The target is a bacterial protein of the ADP-ribosyltransferase family that carries the HYD1 signature. Its binding site combines helical and loop residues, with lysines and arginines set among hydrophobic side chains.

Target sequence: MAGFEPSVSLGTAPKGTTLYHYTNQKGLNGILESKEIWPSLKANNPKDARFGDGHYLSDIKPGTKSPKELALSFVRVPNQHKFTHFVEIDVSGLEIHQGVNRKDVFIIFGNQNLDISNRIVSSGKVECG

Starting binder sequence: QLSPEEYDQKLEEIGFEEASPEEIMRFYKLYLQELLNELNRLGGSSSPTAIALQYDAWAVEDFLEEMEAAAEEKEHHH

Structure prediction before any mutation:
Amino acid sequence: MAGFEPSVSLGTAPKGTTLYHYTNQKGLNGILESKEIWPSLKANNPKDARFGDGHYLSDIKPGTKSPKELALSFVRVPNQHKFTHFVEIDVSGLEIHQGVNRKDVFIIFGNQNLDISNRIVSSGKVECG
Amino acid sequence: QLSPEEYDQKLEEIGFEEASPEEIMRFYKLYLQELLNELNRLGGSSSPTAIALQYDAWAVEDFLEEMEAAAEEKEHHH
């Protein structure tokens, strides 16, 4: 039986709280078309749901780390092609959890798509420098 | 002695930007061996530390599989 890494509830996100979803170009295109984020699900790929089923976000601001540095921060391997784009999401009113040993990882638990049609603050390509 | 932070430091020491794909694969094969050794020392996957190491090991295995597939692709297109 595989467990989940520990996380701690931060409660309901205050008004004005934004977090970033990092993805590739195909993922960004899909998100902007649907206005939804798909959750990472243990049933689909347990490796992607290390804290549990849900939406994985970060407080790392785009431009402060390269795609390679983001990959090393998030997955400890240089899978830089997976972290080339971002969506900044207003998470006000959502229940936010934070990784105990991964302070730059935030999770909104759930097994359904998250509607972000009224939550998109910005999006684009990760440009380090 | 295999914290993720220590491996990040070792990656910087070997000049990750200058390392060949083969050197990167060799580094991560050694890292995987050390992750598995530590998992065995911890006696299972029930502790938070063991759970995190198991996820790290899966990520490294997946990365190595991708690297090997890319190397085979280049060999077939010689």
């Amino acid at each position: 039986m595989a467990g989940f890494e520990p996380s701690v509830s931060l409660g309901t996100a205050p008004k004005g709280t934004t977090l970033y979803h990092y993805t590739n170009q195909k993922g960004l295109n899909g998100i902007l078309e649907s206005k939804e984020i798909w959750p990472s699900l243990k049933a689909n790929n347990p490796k992607d749901a290390r804290f549990g089923d849900g939406h994985y976000l970060s407080d790392i601001k785009p431009g402060t780390k390269s795609p390679k540095e983001l990959a090393l921060s998030f997955v400890r391997v240089p899978n830089q092609h997976k972290f080339t784009h971002f969506v900044e999401i207003d998470v006000s009113g959502l229940e936010i959890h934070q990784g105990v040993n991964r302070k730059d990882v935030f999770i909104i638990f759930g097994n359904q798509n998250l509607d972000i049609s009224n939550r998109i603050v910005s999006s684009g390509k990760v440009e380090c420098g | 002695q295999l914290s993720p932070e220590e491996y990040d430091q070792k990656l910087e020491e070997i000049g990750f930007e200058e390392a060949s794909p083969e050197e990167i694969m060799r580094f991560y094969k050694l890292y995987l061996q050390e992750l598995l050794n530590e998992l065995n020392r911890l006696g299972g996957s029930s502790s938070p530390t063991a759970i995190a190491l198991q996820y790290d090991a899966w990520a490294v295995e997946d990365f190595l599989e991708e690297m090997e597939a890319a190397a085979e692709e280049k060999e077939h297109h010689h």

The binder is a 78-residue minibinder. Its helix 1, the following loop and helix 2 face the target's K68 to P78 stretch, while helix 3 reaches from there to the target's K47, R50, R102 and N-terminus. All structures and binding outcomes here are computed, and none was measured in an experiment. Each design mutates the baseline, meaning the best binder so far.

## Design 1: positions 8, 12 and 59

Assuming the binder acquires D8->E + E12->F + A59->E, the complex is predicted to be more stable. In helix 3, A59 only grazes the target, whereas E59 lies against target V75 and forms a salt bridge with K47, despite the nearby negative D48. In helix 1, position 8 trades a salt bridge with target R76 for contact with L72, and position 12 has no steady partner before or after. All three mutations enter the baseline, though this design cannot separate their effects.

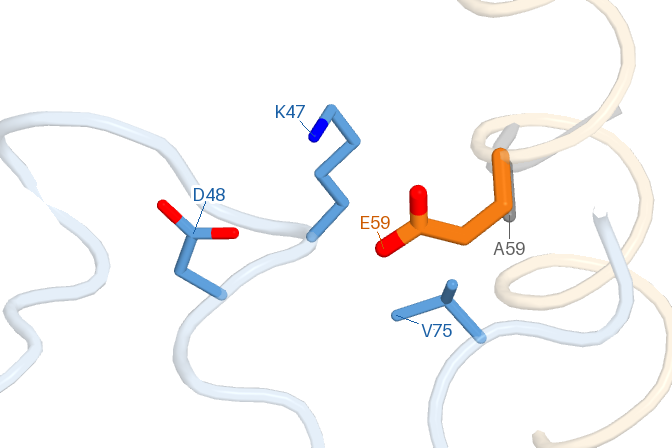
A59->E with the old side chain in gray, the new one in orange, and target K47, D48 and V75 in blue. In every panel, a dashed line is a polar contact in that particular model; the description keeps to bonds found in a majority of the models.

## Design 2: position 12

After F12->M, the binder is expected to hold on about as tightly as the baseline does. The methionine reaches from helix 1 to target E69, where the phenylalanine has no lasting contact, but this brings no evident benefit. F12 stays.

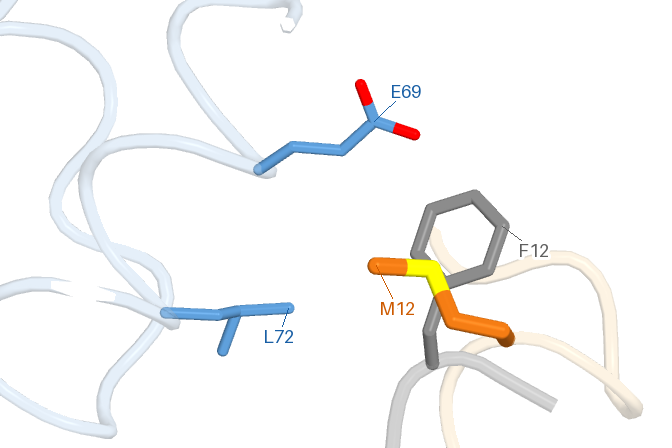
F12->M near target E69 and L72.

## Design 3: position 59

With E59->A, the binder is predicted to bind more loosely. Alanine gives up the salt bridge with target K47 and merely brushes V75 and V77. A new contact between binder F16 and target L72 does not compensate. This reversal isolates E59 as useful, probably because it offers both reach and a complementary charge.

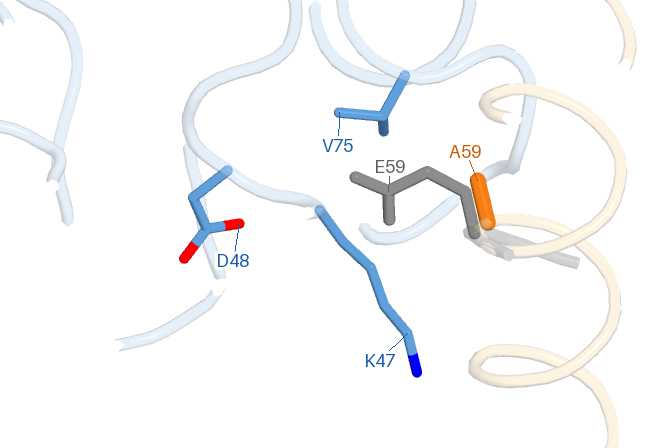
E59->A near target K47, D48 and V75.

## Design 4: position 63

If the binder takes on F63->Y, the modelled complex is about as stable as before. Either ring in helix 3 rests against target V77 and P78, although tyrosine loses the contact with N79. The hydroxyl seems to add little, and F63 stays.

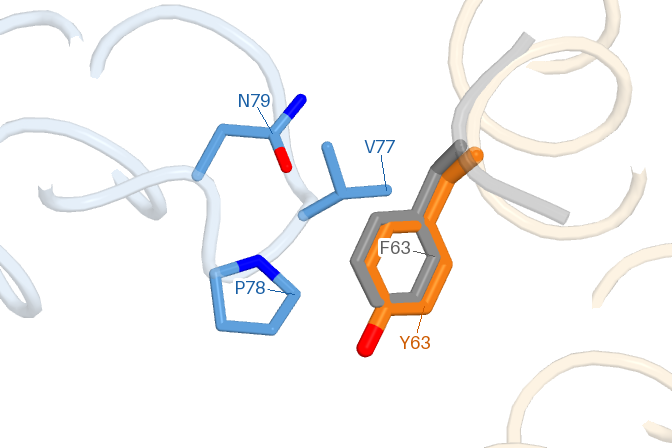
F63->Y beside target V77, P78 and N79.

## Design 5: positions 8, 27 and 59

After E8->D + F27->L + E59->A, the predicted hold is looser than the baseline's. Binder D8 recovers its salt bridge with target R76, position 27 in helix 2 has no steady contact either way, and A59 forfeits the bridge to target K47. The result is consistent with E59->A alone, but the share of the other mutations is unknown.

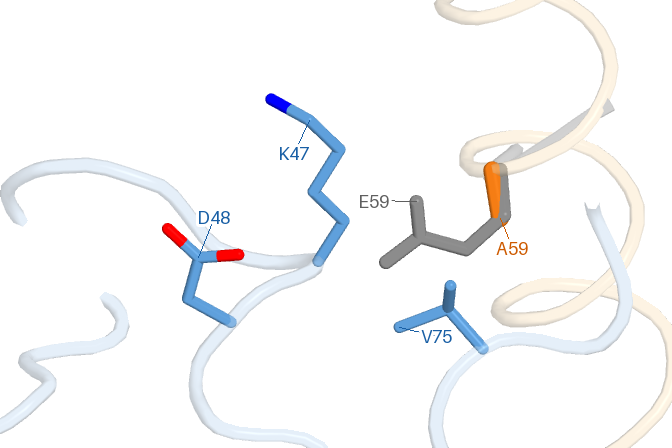
The E59->A mutation with target K47, D48 and V75.

## Design 6: position 55

Once Y55->E is made, predicted binding is far weaker. In the baseline, this helix 3 tyrosine nestles against target M1, K47 and R50 and hydrogen bonds to the backbone of G3. The variant cannot be placed reliably on the target. A negative charge near these basic residues is apparently no substitute for the ring and its hydroxyl.

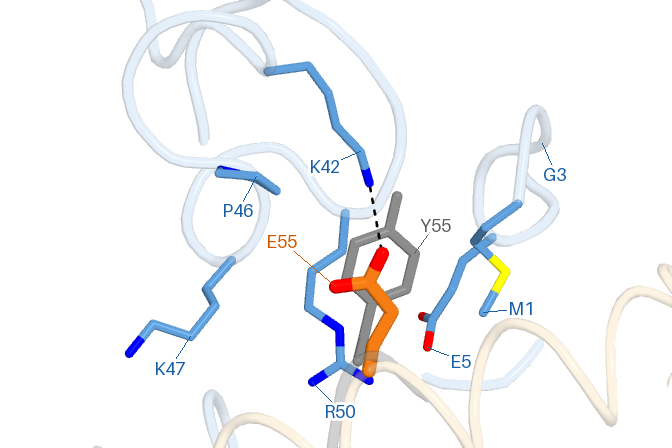
Y55->E among target residues including M1, G3, K47 and R50.

## Design 7: position 8

Assuming the binder acquires E8->V, the complex is predicted to be more stable. Glutamate touches target L72, while valine leans on R76, plausibly suiting the nonpolar stem of that arginine. The gain comes even though binder F16 loses contact with target P78. V8 joins the baseline.

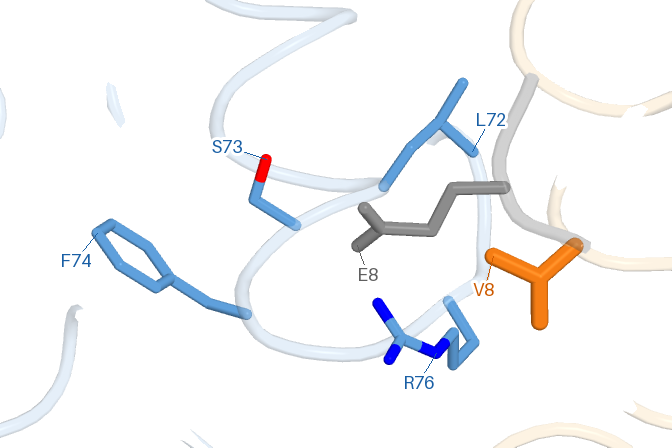
E8->V near target L72, S73, F74 and R76.

## Design 8: position 28

After Y28->R, the binder is expected to hold on far more loosely than the baseline does. From helix 2, Y28 hydrogen bonds to the backbone of target R76 and lies against V77 and P78. Arginine keeps none of these contacts, and a flexible, positive side chain is probably a poor match for this hydrophobic patch beside an arginine.

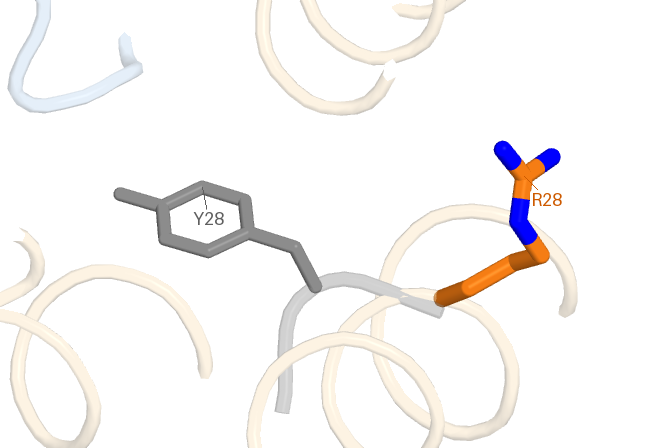
Y28->R with the old binder overlaid on the new pose and no target residue close enough to draw.

## Design 9: positions 48, 55 and 66

With P48->F + Y55->P + E66->D, modelled binding is far weaker. In the baseline's helix 3, P48 touches target P6, Y55 bonds to target G3, and E66 skims target N79. No reliable arrangement emerges for the variant. Proline at 55 is a likely culprit, since it removes the aromatic ring and tends to break helices, but its effect is not isolated.

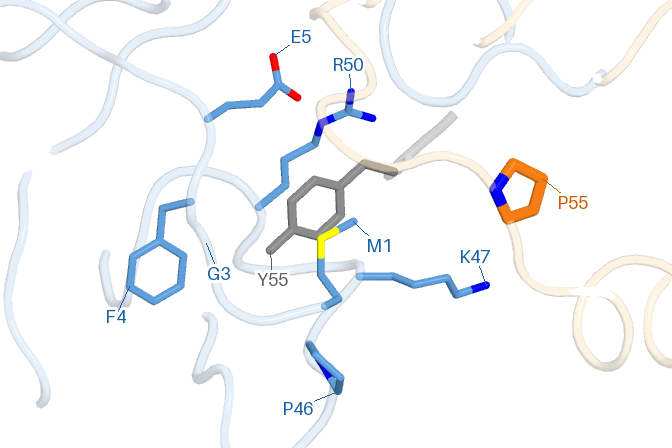
Y55->P, with the variant overlaid on the earlier design's pose, near target M1, G3, K47 and R50.

## Design 10: position 16

If the binder takes on F16->Y, the computed complex is more stable. In the loop after helix 1, the baseline's F16 only grazes target K68, whereas tyrosine settles against K68, L72 and P78. No new hydrogen bond appears, so better seating of the ring may explain the gain. Y16 joins the baseline.

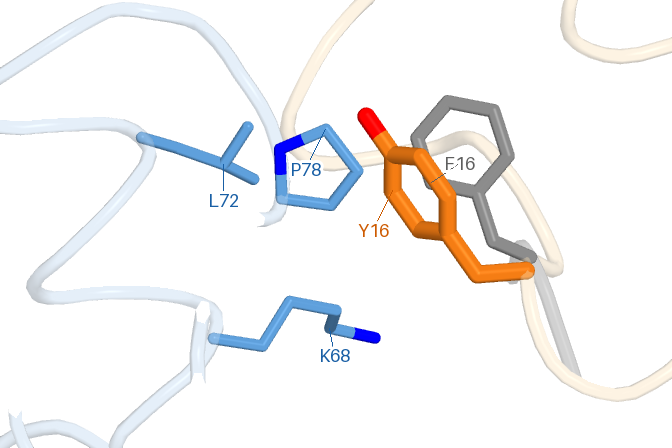
F16->Y beside target K68, L72 and P78.

## Design 11: position 28

After Y28->F, the predicted hold is far looser than the baseline's. The ring still meets target V77 and P78, but without the hydroxyl it cannot hydrogen bond to the backbone of R76. Binder L11 and D56 also lose their contact with R76, suggesting that the bond helps organize the surrounding interface.

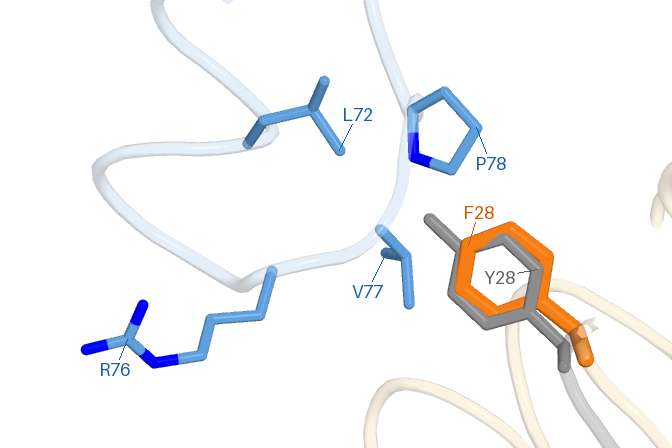
Y28->F near target L72, R76, V77 and P78.

## Design 12: positions 8, 18 and 52

Once V8->E + E18->Q + A52->D is introduced, the binder is predicted to bind far more loosely. Binder E8 touches target L72, hydrogen bonds to the S73 backbone and forms a salt bridge with R76. Loop position 18 has no steady contact either way. In helix 3, D52 replaces alanine's backbone hydrogen bond to target R50 with salt bridges to R50 and R102, but brings a negative charge close to target E5.

Binder L11 also loses target R76, and F12 loses the contacts it now has with target E69 and L72. Lost packing and repulsion may outweigh the new bridges, though no single mutation can be blamed.

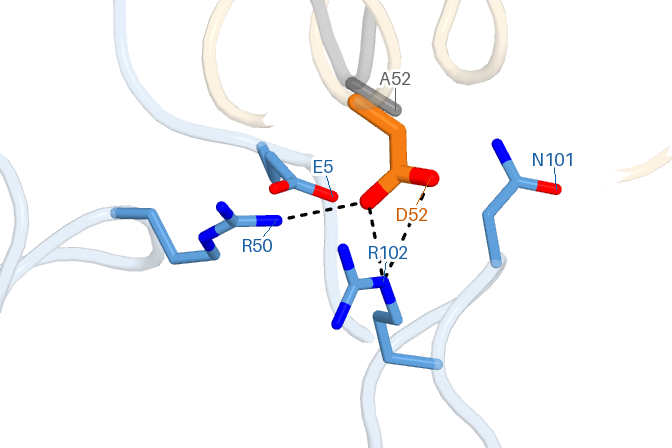
A52->D among target E5, R50, N101 and R102.

## Design 13: position 37

Assuming the binder acquires N37->E, the complex is predicted to be far less stable. Neither side chain at this helix 2 position steadily touches the target. Elsewhere, binder L11 loses target R76 and binder F12 loses target E69. The effect appears indirect, and the contacts do not explain how it arises.

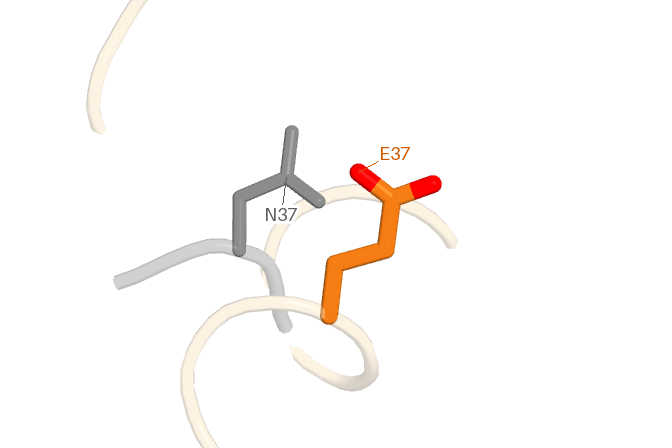
N37->E, with no target residue close enough to draw.

## Design 14: position 28

After Y28->I, the binder is expected to hold on far more loosely than the baseline does. Isoleucine keeps target P78 but loses V77 and the hydrogen bond to R76. Binder L11 and D56 no longer rest on R76, and binder E17 loses its salt bridge with target K68. New contacts from binder L11 to target L72 and binder V60 to target V77 do not make up for this, so hydrophobicity alone seems insufficient.

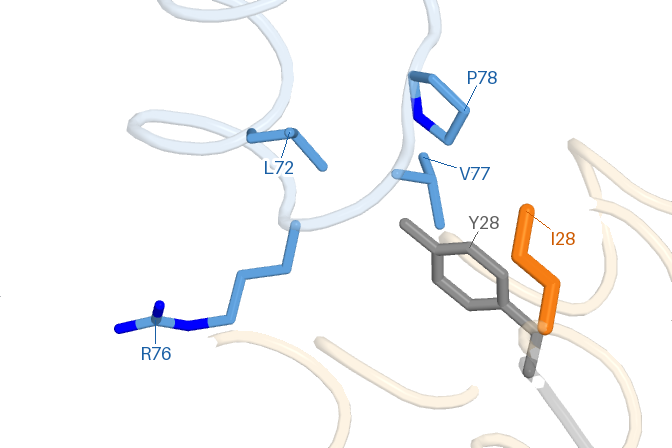
Y28->I near target L72, R76, V77 and P78.

## Design 15: position 30

With L30->G, the binder is predicted to bind much as before. This helix 2 position has no steady target contact with either residue, which may explain the tolerance, although glycine generally destabilizes helices. L30 stays.

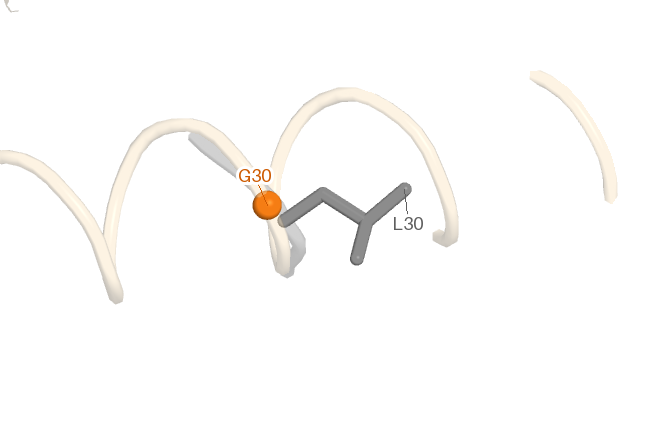
L30->G, with no target residue near enough to show.

## Design 16: positions 11, 16 and 48

If the binder takes on L11->E + Y16->Q + P48->T, the modelled complex is far less stable. In helix 1, E11 keeps target R76 and adds L72, and in helix 3, T48 keeps target P6. Binder Q16, however, loses the tyrosine's contacts with target K68, L72 and P78. Binder V8 and F12 also lose their partners, while binder E66 gains a salt bridge with target K82. Disrupted packing around helix 1 and the loop is a plausible cause, but the mutations cannot be separated.

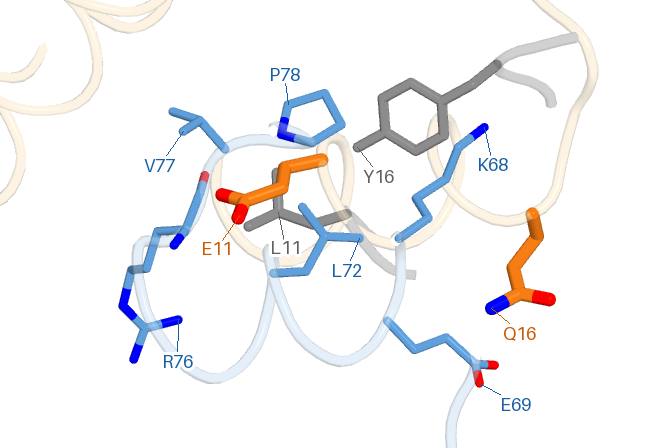
L11->E + Y16->Q near target K68, E69, L72, R76, V77 and P78.

## Design 17: position 49

After T49->S, the predicted hold is about as tight as the baseline's. Both small side chains in helix 3 only brush target N101, so threonine's methyl group seems to matter little. T49 stays.

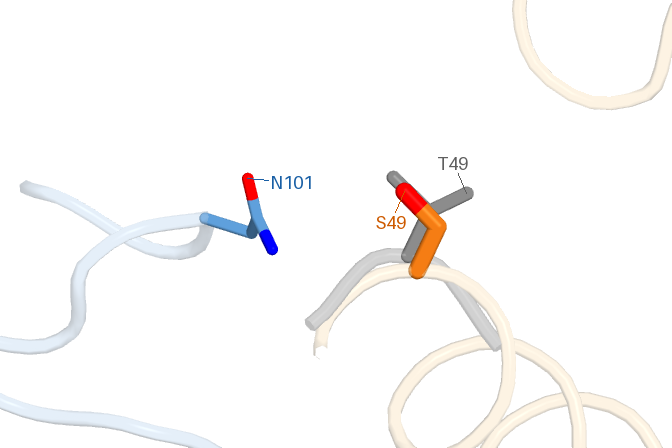
T49->S beside target N101.

## Design 18: position 8

Once V8->D is made, predicted binding is far weaker. Valine rests on target R76, but aspartate finds no steady partner, although it pairs with R76 in the starting binder. Binder L11 also loses R76, and F12 loses target E69 and L72. In this sequence context, a charge here seems to unsettle the packing of helix 1.

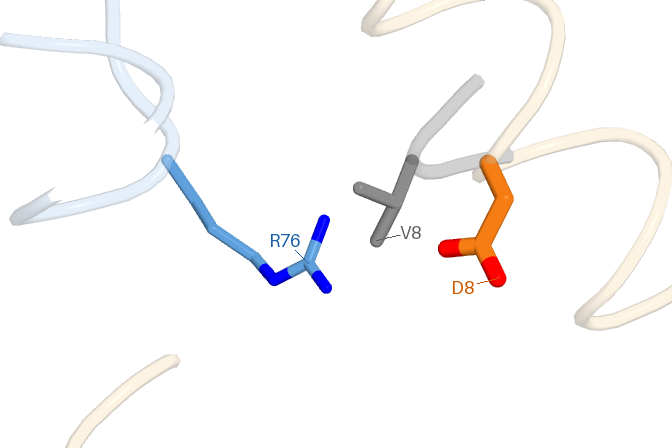
V8->D beside target R76.

## The resulting binder

The best binder is design 10, carrying D8->V + E12->F + F16->Y + A59->E. It is predicted to bind far better than the starting binder, and its interface is modelled with confidence.

Final sequence: QLSPEEYVQKLFEIGYEEASPEEIMRFYKLYLQELLNELNRLGGSSSPTAIALQYDAWEVEDFLEEMEAAAEEKEHHH

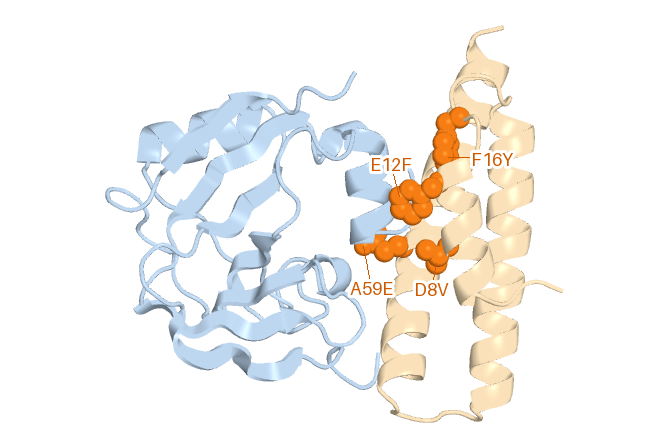
The whole final complex, with the target in pale blue, the binder in pale orange and the side chains that differ from the start as orange spheres.

## What this target wants

Along the target's K68 to P78 stretch, the predictions favor nonpolar and aromatic packing from the binder: valine at 8, tyrosine at 16 and especially tyrosine at 28, whose backbone hydrogen bond is not replaced by F, I or R. Binder L11, F12 and F63 complete this surface, with E17 paired to target K68. Methionine at 12 and tyrosine at 63 are tolerated where tried.

Around target K47 and R50, the predictions favor tyrosine at binder position 55 and glutamate at 59. Binder D56 and D62 add salt bridges and I51 and W58 add packing, though none of these is tested by mutation.

The predictions argue against replacing binder Y28 or Y55 and against acidic residues at 8 or glutamate at 37. Although the site is rich in positive charge, extra salt bridges do not guarantee better predicted binding, particularly when helix 1 loses its packing.